The surface this binder covered lay on the core-binding (CB) domain-containing protein from Oxalobacteraceae. It was a patchwork of short helical stretches and loops, where charged side chains sat among aromatic and aliphatic ones.

The target sequence: MASFRKHKSGWRVEIFVQGTRESGVFSTKAEASSWAAERESQLRRSDASGIVLEKTCPQAFERYRDEVSVHKKGARWETIRLAAIASHLVAGKKLGEYLIAEVTPDILGQWRDMRLKTVLGSTVNRDLNLISHVFTTARREWKWAAKSPTADVRRPKDPPPRDRLISQEEIDRICLALGYDGQFTPDVA

The starting design, a 66-residue helical minibinder: HMTREEKEELKEKLLKEIKEFFREELREKLAKAKSKEEREAVLEEVALDYLFVMEDFEKWVKRMMQ

Backbone model:
Amino acid sequence: MASFRKHKSGWRVEIFVQGTRESGVFSTKAEASSWAAERESQLRRSDASGIVLEKTCPQAFERYRDEVSVHKKGARWETIRLAAIASHLVAGKKLGEYLIAEVTPDILGQWRDMRLKTVLGSTVNRDLNLISHVFTTARREWKWAAKSPTADVRRPKDPPPRDRLISQEEIDRICLALGYDGQFTPDVA
Amino acid sequence: HMTREEKEELKEKLLKEIKEFFREELREKLAKAKSKEEREAVLEEVALDYLFVMEDFEKWVKRMMQ
């Protein structure tokens, strides 16, 4: 049930659905009414915590790209990493086929363990940091998650398995492609 | 809903951004390295990290270009 009050900066609306109270301030009463109707519908579809349970990982990744990554150096790089993470198979399906609510610490732990077979622990930690930022944003800003599952995932420290070690020839080739040839102006320290 | 030309331009821009990001990371880490052994470890760490990112990038390109 929504109530509306004229306030000094616009229109304040308060809703109460299944024991949950929420409020907002909007420039017009029409905007306040539209928000109230949509928010009440969302709360009835979710549990009493107000979480929208039907959102998927790709929806979160896309919204994070559009609202958060766009303001960072390397925004397109984060987009590529999130798309790659979405393609990873975990427990028989891609992470991009999971609802946000289905991504538990157990699911992320399985993802971590699979990734450690082929990448460094530092790479997995970098990906986990990105995933953590997405889920924290989804929880705090969007109400699309009840909690961030990455807080309960043990972080790796060990190097990757030996069969994924990189040869010196590969190191030299990659560093040259990155502009380091041994005569590239090294920084002074 | 991108054209093929738009997809190729995006691929090239993203590849350039990936390389520049890792070039800067390499420079920063080399500046902090205090011994030959630390420099060699930095080169290995950055090269391996770049390799795995490029594997994911190439998978993404294949999906996008299809």
């Amino acid at each position: 049930m929504a109530s509306f009050r004229k306030h000094k900066s616009g229109w304040r609306v308060e809703i109460f659905v299944q024991g949950t109270r929420e409020s907002g301030v909007f420039s017009t009463k029409a905007e306040a009414s539209s928000w109230a109707a949509e928010r009440e519908s969302q709360l009835r579809r979710s549990d009493a915590s107000g979480i929208v349970l039907e959102k998927t990982c790709p929806q979160a990744f896309e919204r994070y790209r559009d609202e958060v990554s766009v303001h960072k150096k390397g925004a397109r790089w984060e987009t590529i990493r999130l798309a790659a993470i979405a393609s990873h198979l975990v427990a028989g399906k891609k992470l991009g086929e999971y609802l946000i609510a289905e991504v538990t610490p157990d699911i992320l732990g399985q993802w971590r363990d699979m990734r450690l077979k082929t990448v460094l622990g530092s790479t997995v930690n970098r990906d986990l940091n990105l995933i953590s930022h997405v889920f924290t944003t989804a929880r705090r800003e969007w109400k699309w998650a009840a909690k961030s599952p990455t807080a309960d995932v043990r972080r790796p420290k060990d190097p990757p398995p030996r069969d994924r070690l990189i040869s010196q020839e590969e190191i030299d080739r990659i560093c040259l492609a990155l502009g380091y040839d041994g005569q590239f102006t090294p920084d002074v320290a | 809903h991108m054209t093929r030309e738009e997809k190729e331009e995006l691929k090239e821009k993203l590849l350039k951004e990936i390389k520049e990001f890792f070039r800067e990371e390499l420079r920063e880490k080399l500046a902090k390295a205090k011994s030959k052994e630390e420099r060699e470890a930095v080169l290995e760490e950055v090269a391996l990290d770049y390799l795995f990112v490029m594997e994911d990038f190439e998978k993404w390109v294949k999906r996008m270009m299809q």

All structures and effects on binding here came from computer predictions of the interface, and none was measured. Each mutant was built on the best design so far, called the parent, beginning with a design that had no reliable bound position. Residues numbered up to 66 belong to the binder, and all higher numbers to the target.

With L43F/A47Q/E55F in place, the binder's hold on the target was predicted to loosen. All three edits lay in the second helix. Neither parent nor mutant settled into a trustworthy pose, so contacts could not explain the drop, and the starting design stayed.

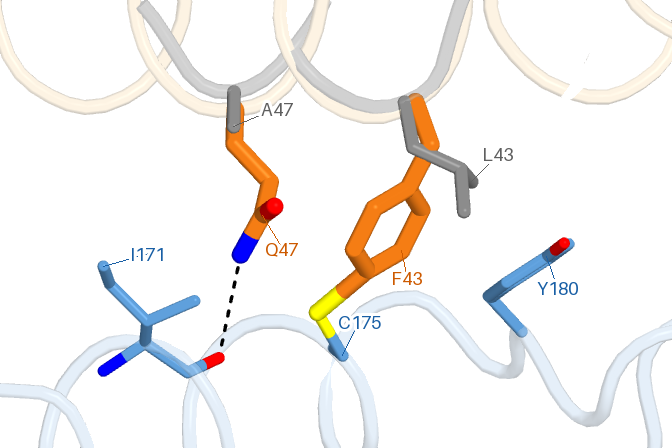
L43F and A47Q near target Ile171, Cys175 and Tyr180, with the old binder laid onto the new pose; in the close-ups, old side chains are gray, new ones orange and target residues blue. Dashes in these pictures mark polar contacts in a single prediction; the text goes by what most predictions agree on, which may be fewer bonds.

For F21E/F52D, the computed verdict was strongly beneficial. Each helix traded an aromatic ring for an acid, and a well-defined complex appeared. Glu21 formed a salt bridge with the target's Arg81, while Asp52 rested against Leu120. Acids plausibly suited this arginine-rich surface, though neither edit could take the credit alone. This mutant became the parent.

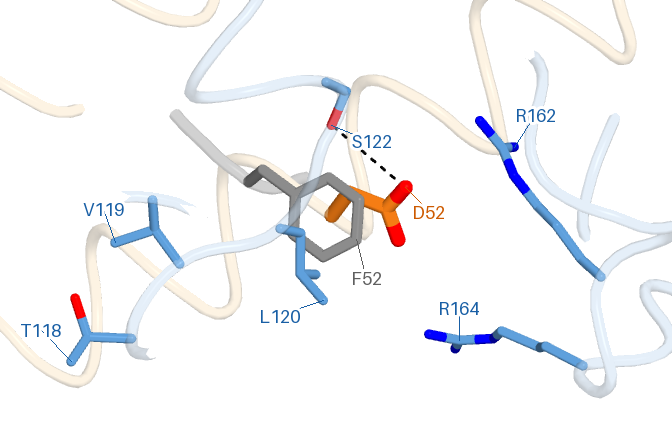
F52D beside target Val119, Leu120, Ser122 and Arg164.

Introducing R27K/L43K brought a predicted improvement in binding. On the first helix, Arg27 had only grazed the target's Thr185, whereas Lys27 lay against Phe184. Lys43 kept the leucine's contacts with Cys175 and Tyr180, added Ile171 and paired with Asp172, as a long hydrocarbon stem with a charged tip can. Elsewhere, the binder's Arg23 gained hydrogen bonds to the backbone of Leu178 and Thr185, and Asp52 gained a salt bridge with Arg164. Both edits were carried forward.

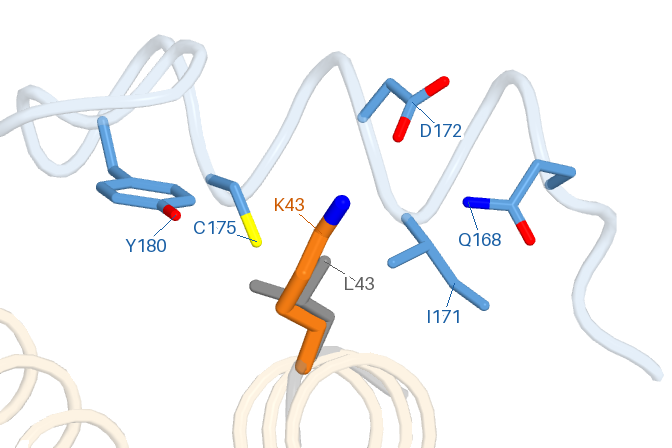
L43K among target Ile171, Asp172, Cys175 and Tyr180.

The L30Y/E55M mutant was predicted to bind far less strongly than the parent. Tyr30 touched the target's Tyr180 and Phe184 as the leucine had, and even hydrogen-bonded to Tyr180, but the binder's neighboring Leu26 lost that ring. On the second helix, uncharged Met55 gave up a salt bridge with Arg164. Crowding at the rings or the lost charge pair could have been responsible, and the parent stood.

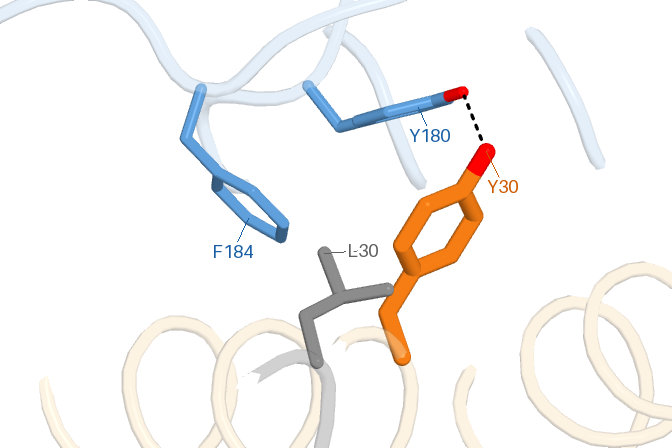
L30Y next to target Tyr180 and Phe184.

In a phrase, the prediction for K13L/L14V/E40Q was much better. Lys13 had held a positive charge close to the target's Arg76, and leucine kept the contact without that repulsion. Val14 still sat against Arg76, Trp77 and Ile80, and Gln40 turned a faint touch on Gln168 into a hydrogen bond. Asp52 also gained hydrogen bonds to Thr123 and the Leu120 backbone. Together these apparently outweighed lost salt bridges at binder positions 20, 21 and 43, and all three edits were kept.

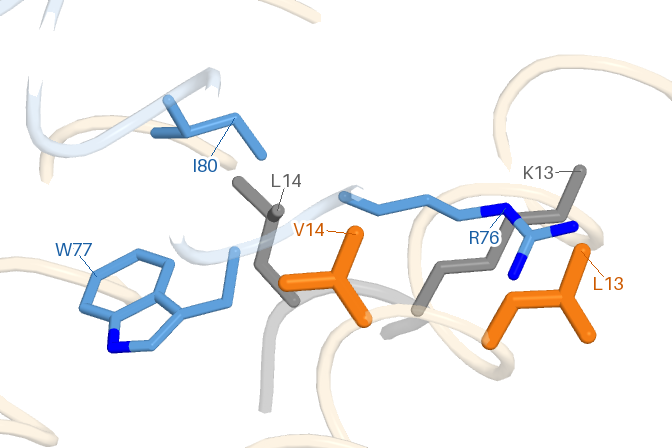
L14V and K13L against target Arg76, Trp77 and Ile80.

Given E17R/E25D/K43R, the modelled grip weakened sharply. The mutant no longer had a dependable pose. In the parent, Glu17 had paired with the target's Arg76 and hydrogen-bonded to the backbone of Arg76 and Trp77, Glu25 had paired with Arg126, and Lys43 had lain on Cys175 and Tyr180. Reversing the charge beside Arg76 was the likeliest culprit, although it was never tested alone. The edits were dropped.

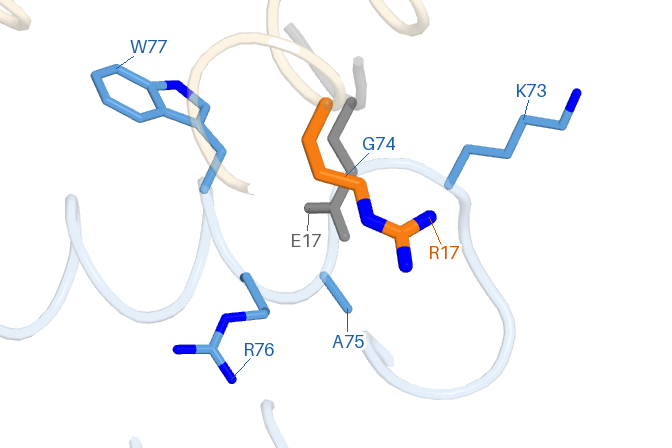
E17R beside target Gly74, Arg76 and Trp77.

The computed verdict on L10I/L13I/L26V was heavily detrimental. In this set of first-helix edits, Ile10 lost a marginal touch on the target's Arg76 while Ile13 kept its contact there. The shorter Val26 reached Tyr180 but no longer Phe184, and Arg23 lost Phe184 and its bond to the Thr185 backbone. Looser packing may have mattered, as may the poorer helix-forming tendency of beta-branched residues. The parent remained.

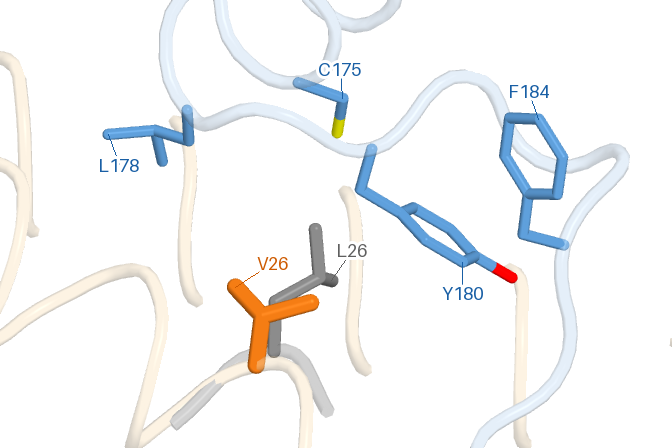
L26V near target Leu178, Tyr180 and Phe184.

Making A31K/E45Q produced no real shift in predicted binding. Position 31 had no lasting contact with the target as either residue, and position 45 went from none to a brush with Ser122. Both seemed peripheral, and neither edit was retained.

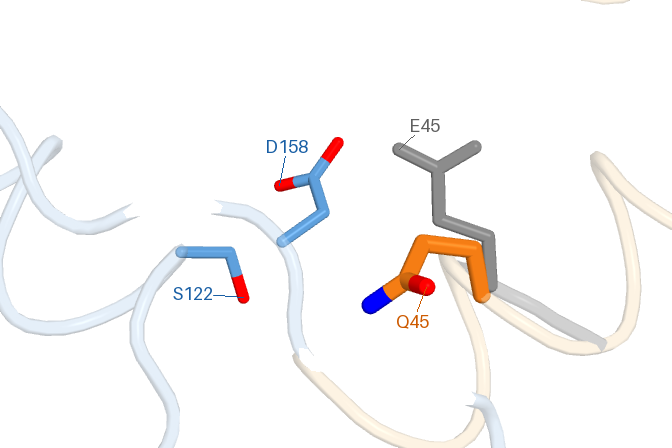
E45Q near target Ser122 and Asp158.

The E24L/R39K mutant was expected to bind about as strongly as the parent. Position 24 stayed clear of the target before and after. Lys39 lost the hydrogen bond that arginine had made to Tyr180, which suggested that bond was dispensable. The parent was unchanged.

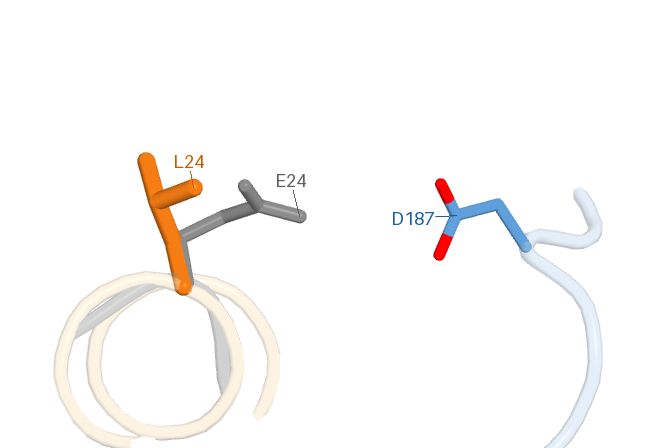
E24L near target Asp187.

Summed up, the forecast for L26K/E45A was much worse. The model could no longer place the binder with confidence. Glu45 had made no stable contact and had tolerated glutamine, so suspicion fell on position 26, where a charge replaced the leucine lying against the target's Tyr180 and Phe184. The mutant was discarded.

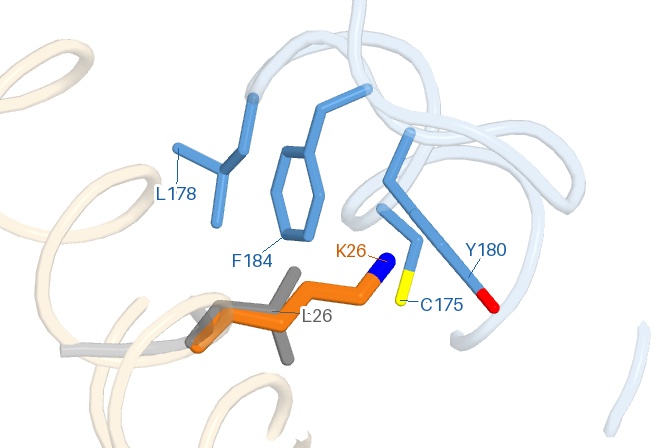
L26K near target Tyr180 and Phe184, with the mutant laid onto the parent's pose.

With D49E/D56E present, the predicted hold stayed about level. Both second-helix acids grew by one carbon. Glu49 kept a hydrogen bond to the target's Ser122 and touched Leu120, but lost the salt bridge with Arg126, which the binder's Glu21 picked up. Glu56 still paired with Arg115. The exchanges seemed to balance, and the parent stayed.

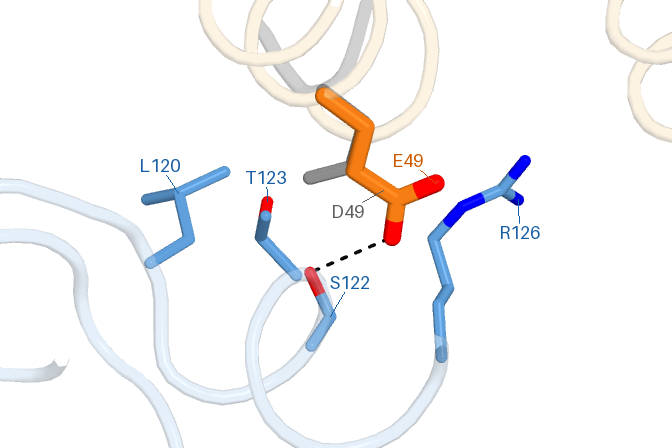
D49E among target Leu120, Ser122 and Arg126.

L30V/L48W came out as inconsequential for computed binding. Val30 still reached the target's Tyr180 and Phe184, so a smaller aliphatic residue appeared adequate there. On the second helix, Trp48 added Arg164 to the leucine's contacts with Arg162 and Ile166. The extra bulk brought no net benefit, and neither edit was adopted.

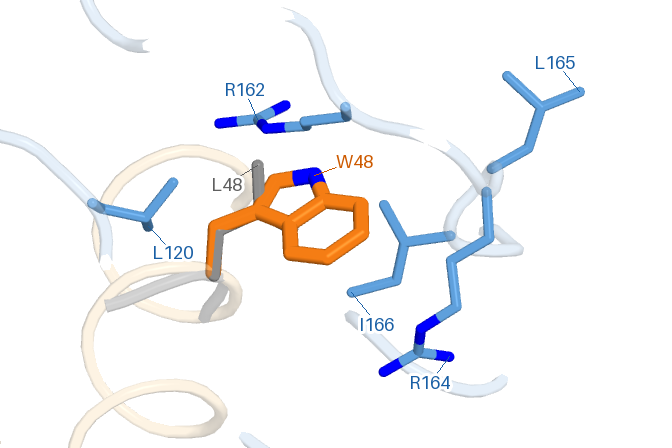
L48W against target Arg162, Arg164 and Ile166.

Introducing L13E/R23G left predicted binding essentially where it was. Glu13 added a salt bridge with the target's Arg76. Gly23 merely skimmed Leu178, giving up the arginine's hydrogen bonds to Leu178 and Thr185, its contact with Phe184 and its salt bridge with Asp187. Either the new charge pair compensated, or Arg23 mattered less than its contacts implied. The parent was kept.

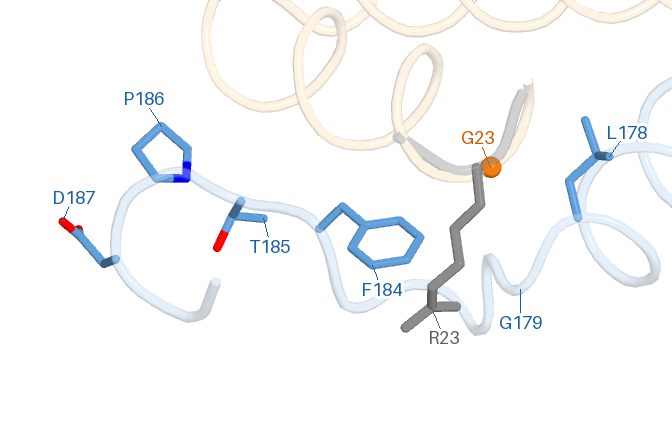
R23G beside target Leu178, Phe184, Thr185 and Asp187.

The K19Y/E21L/D49Q mutant was modelled as binding much more weakly than the parent. Tyr19 lay on the target's Leu178 as lysine had, and Leu21 met Gly74 where glutamate had hovered near Trp77 and Arg126. Gln49 lost Ser122 and made only a hydrogen bond to Arg126 in place of a salt bridge. Removing both acids near that arginine was a plausible cause, and the edits were dropped.

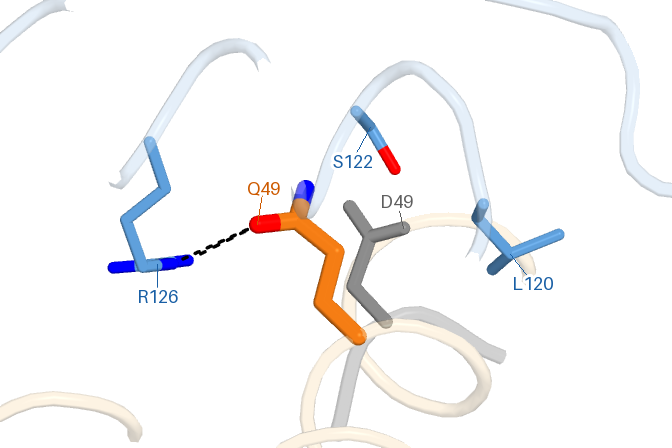
D49Q near target Leu120, Ser122 and Arg126.

In a word, the prediction for R23T/W60Y was worse. Of the arginine's contacts, Thr23 kept only the hydrogen bond to the target's Leu178 backbone. Tyr60, late in the second helix, still touched Ile80 with a smaller ring. Since glycine at 23 had been tolerated alongside Glu13, the lost arginine contacts were an uncertain explanation, and the tryptophan may have mattered too. The parent held its place.

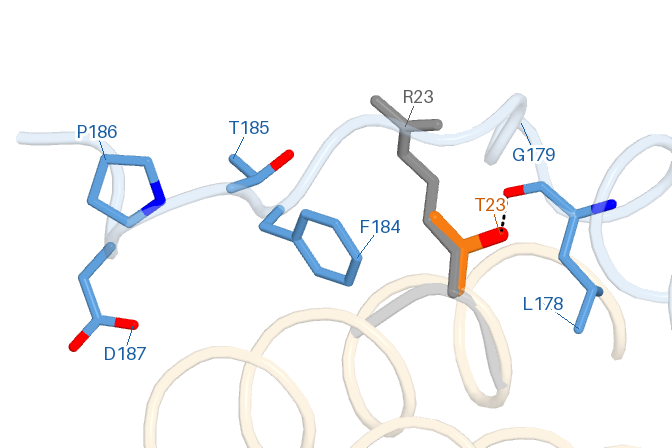
R23T beside target Leu178, Phe184, Thr185 and Asp187.

Provided K43E/D49E/V53A was present, the binder's hold was predicted to tighten. Glu43 kept the lysine's packing on the target's Cys175 and Tyr180, despite bringing a like charge near Asp172. Glu49 held Ser122 while Glu21 again took over Arg126, and Ala53 still touched Trp77. Leu48 gained Leu120, but Asp56 lost Arg115. The contacts offered no clear reason for the gain, and D49E had been neutral in earlier company. This mutant became the parent.

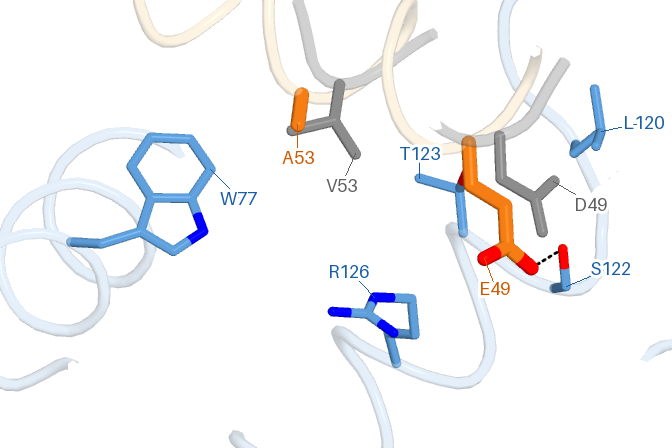
D49E and V53A near target Trp77, Ser122 and Arg126.

For D52E/A53V, the computed verdict was detrimental. The longer Glu52 kept the hydrogen bonds to the target's Thr123 and Leu120 backbone but lost the salt bridge with Arg164. Val53 touched Trp77 as alanine had, while Leu48 slipped off Leu120. Smaller side chains may have let this helix sit more snugly, and the edits were not kept.

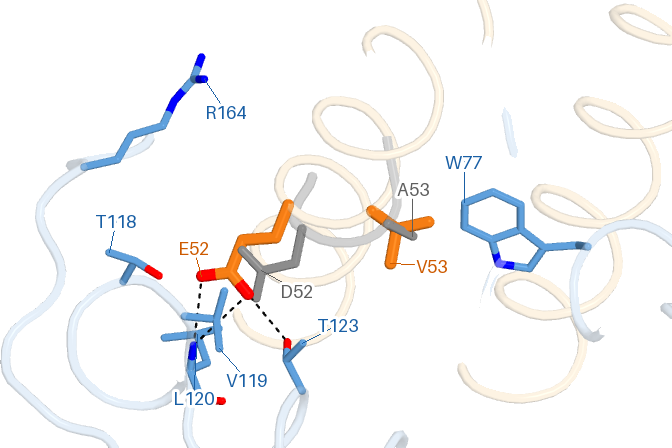
D52E and A53V among target Trp77, Leu120, Thr123 and Arg164.

The best design was therefore the K43E/D49E/V53A mutant, which also carried K13L/L14V/F21E/R27K/E40Q/F52D from earlier parents. It had a confidently modelled interface and was predicted to bind far better than the start.

Its sequence: HMTREEKEELKELVLKEIKEEFREELKEKLAKAKSKEERQAVEEEVALEYLDAMEDFEKWVKRMMQ

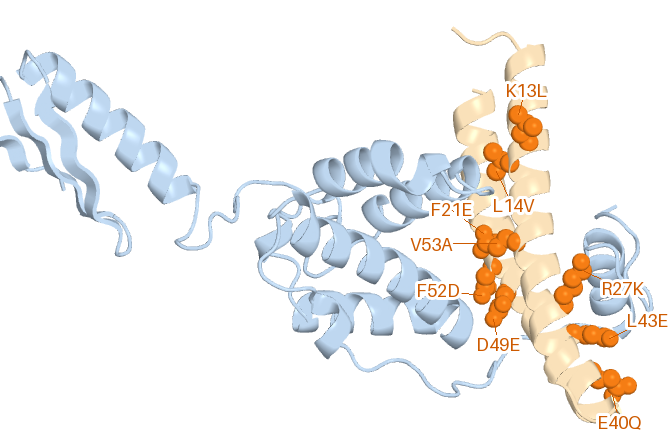
The final complex, with the target pale blue, the binder pale orange and side chains that differ from the start shown as orange spheres.

Because edits always came in groups, the lessons for single positions remain inferences. The predictions favored acids facing the target's arginines: Glu17 at Arg76 and the adjoining backbone, Glu21 and Glu25 at Arg126, and a short Asp52 reaching Arg164, Thr123 and the Leu120 backbone. Either acid served at 49, beside Ser122.

They also favored nonpolar cover for the target's rings: Leu26 and a modest aliphatic residue at 30 on Tyr180 and Phe184, and Val14 and a small Ala53 on Trp77, with Trp60 on nearby Ile80. Leucine or glutamate suited position 13, while 43 packed on Cys175 and Tyr180 with either lysine or glutamate. In the final model, the binder's untested Phe22, Tyr50, Leu51 and Phe57 added packing across Leu178, Ile174 and Trp77.

The predictions argued against positive charge beside Arg76, stripping acids from around Arg126, shortening or charging Leu26, and lengthening Asp52. Larger rings at 30 or 48 brought extra contacts but no predicted gain, and changes at the peripheral positions 24 and 31 offered little.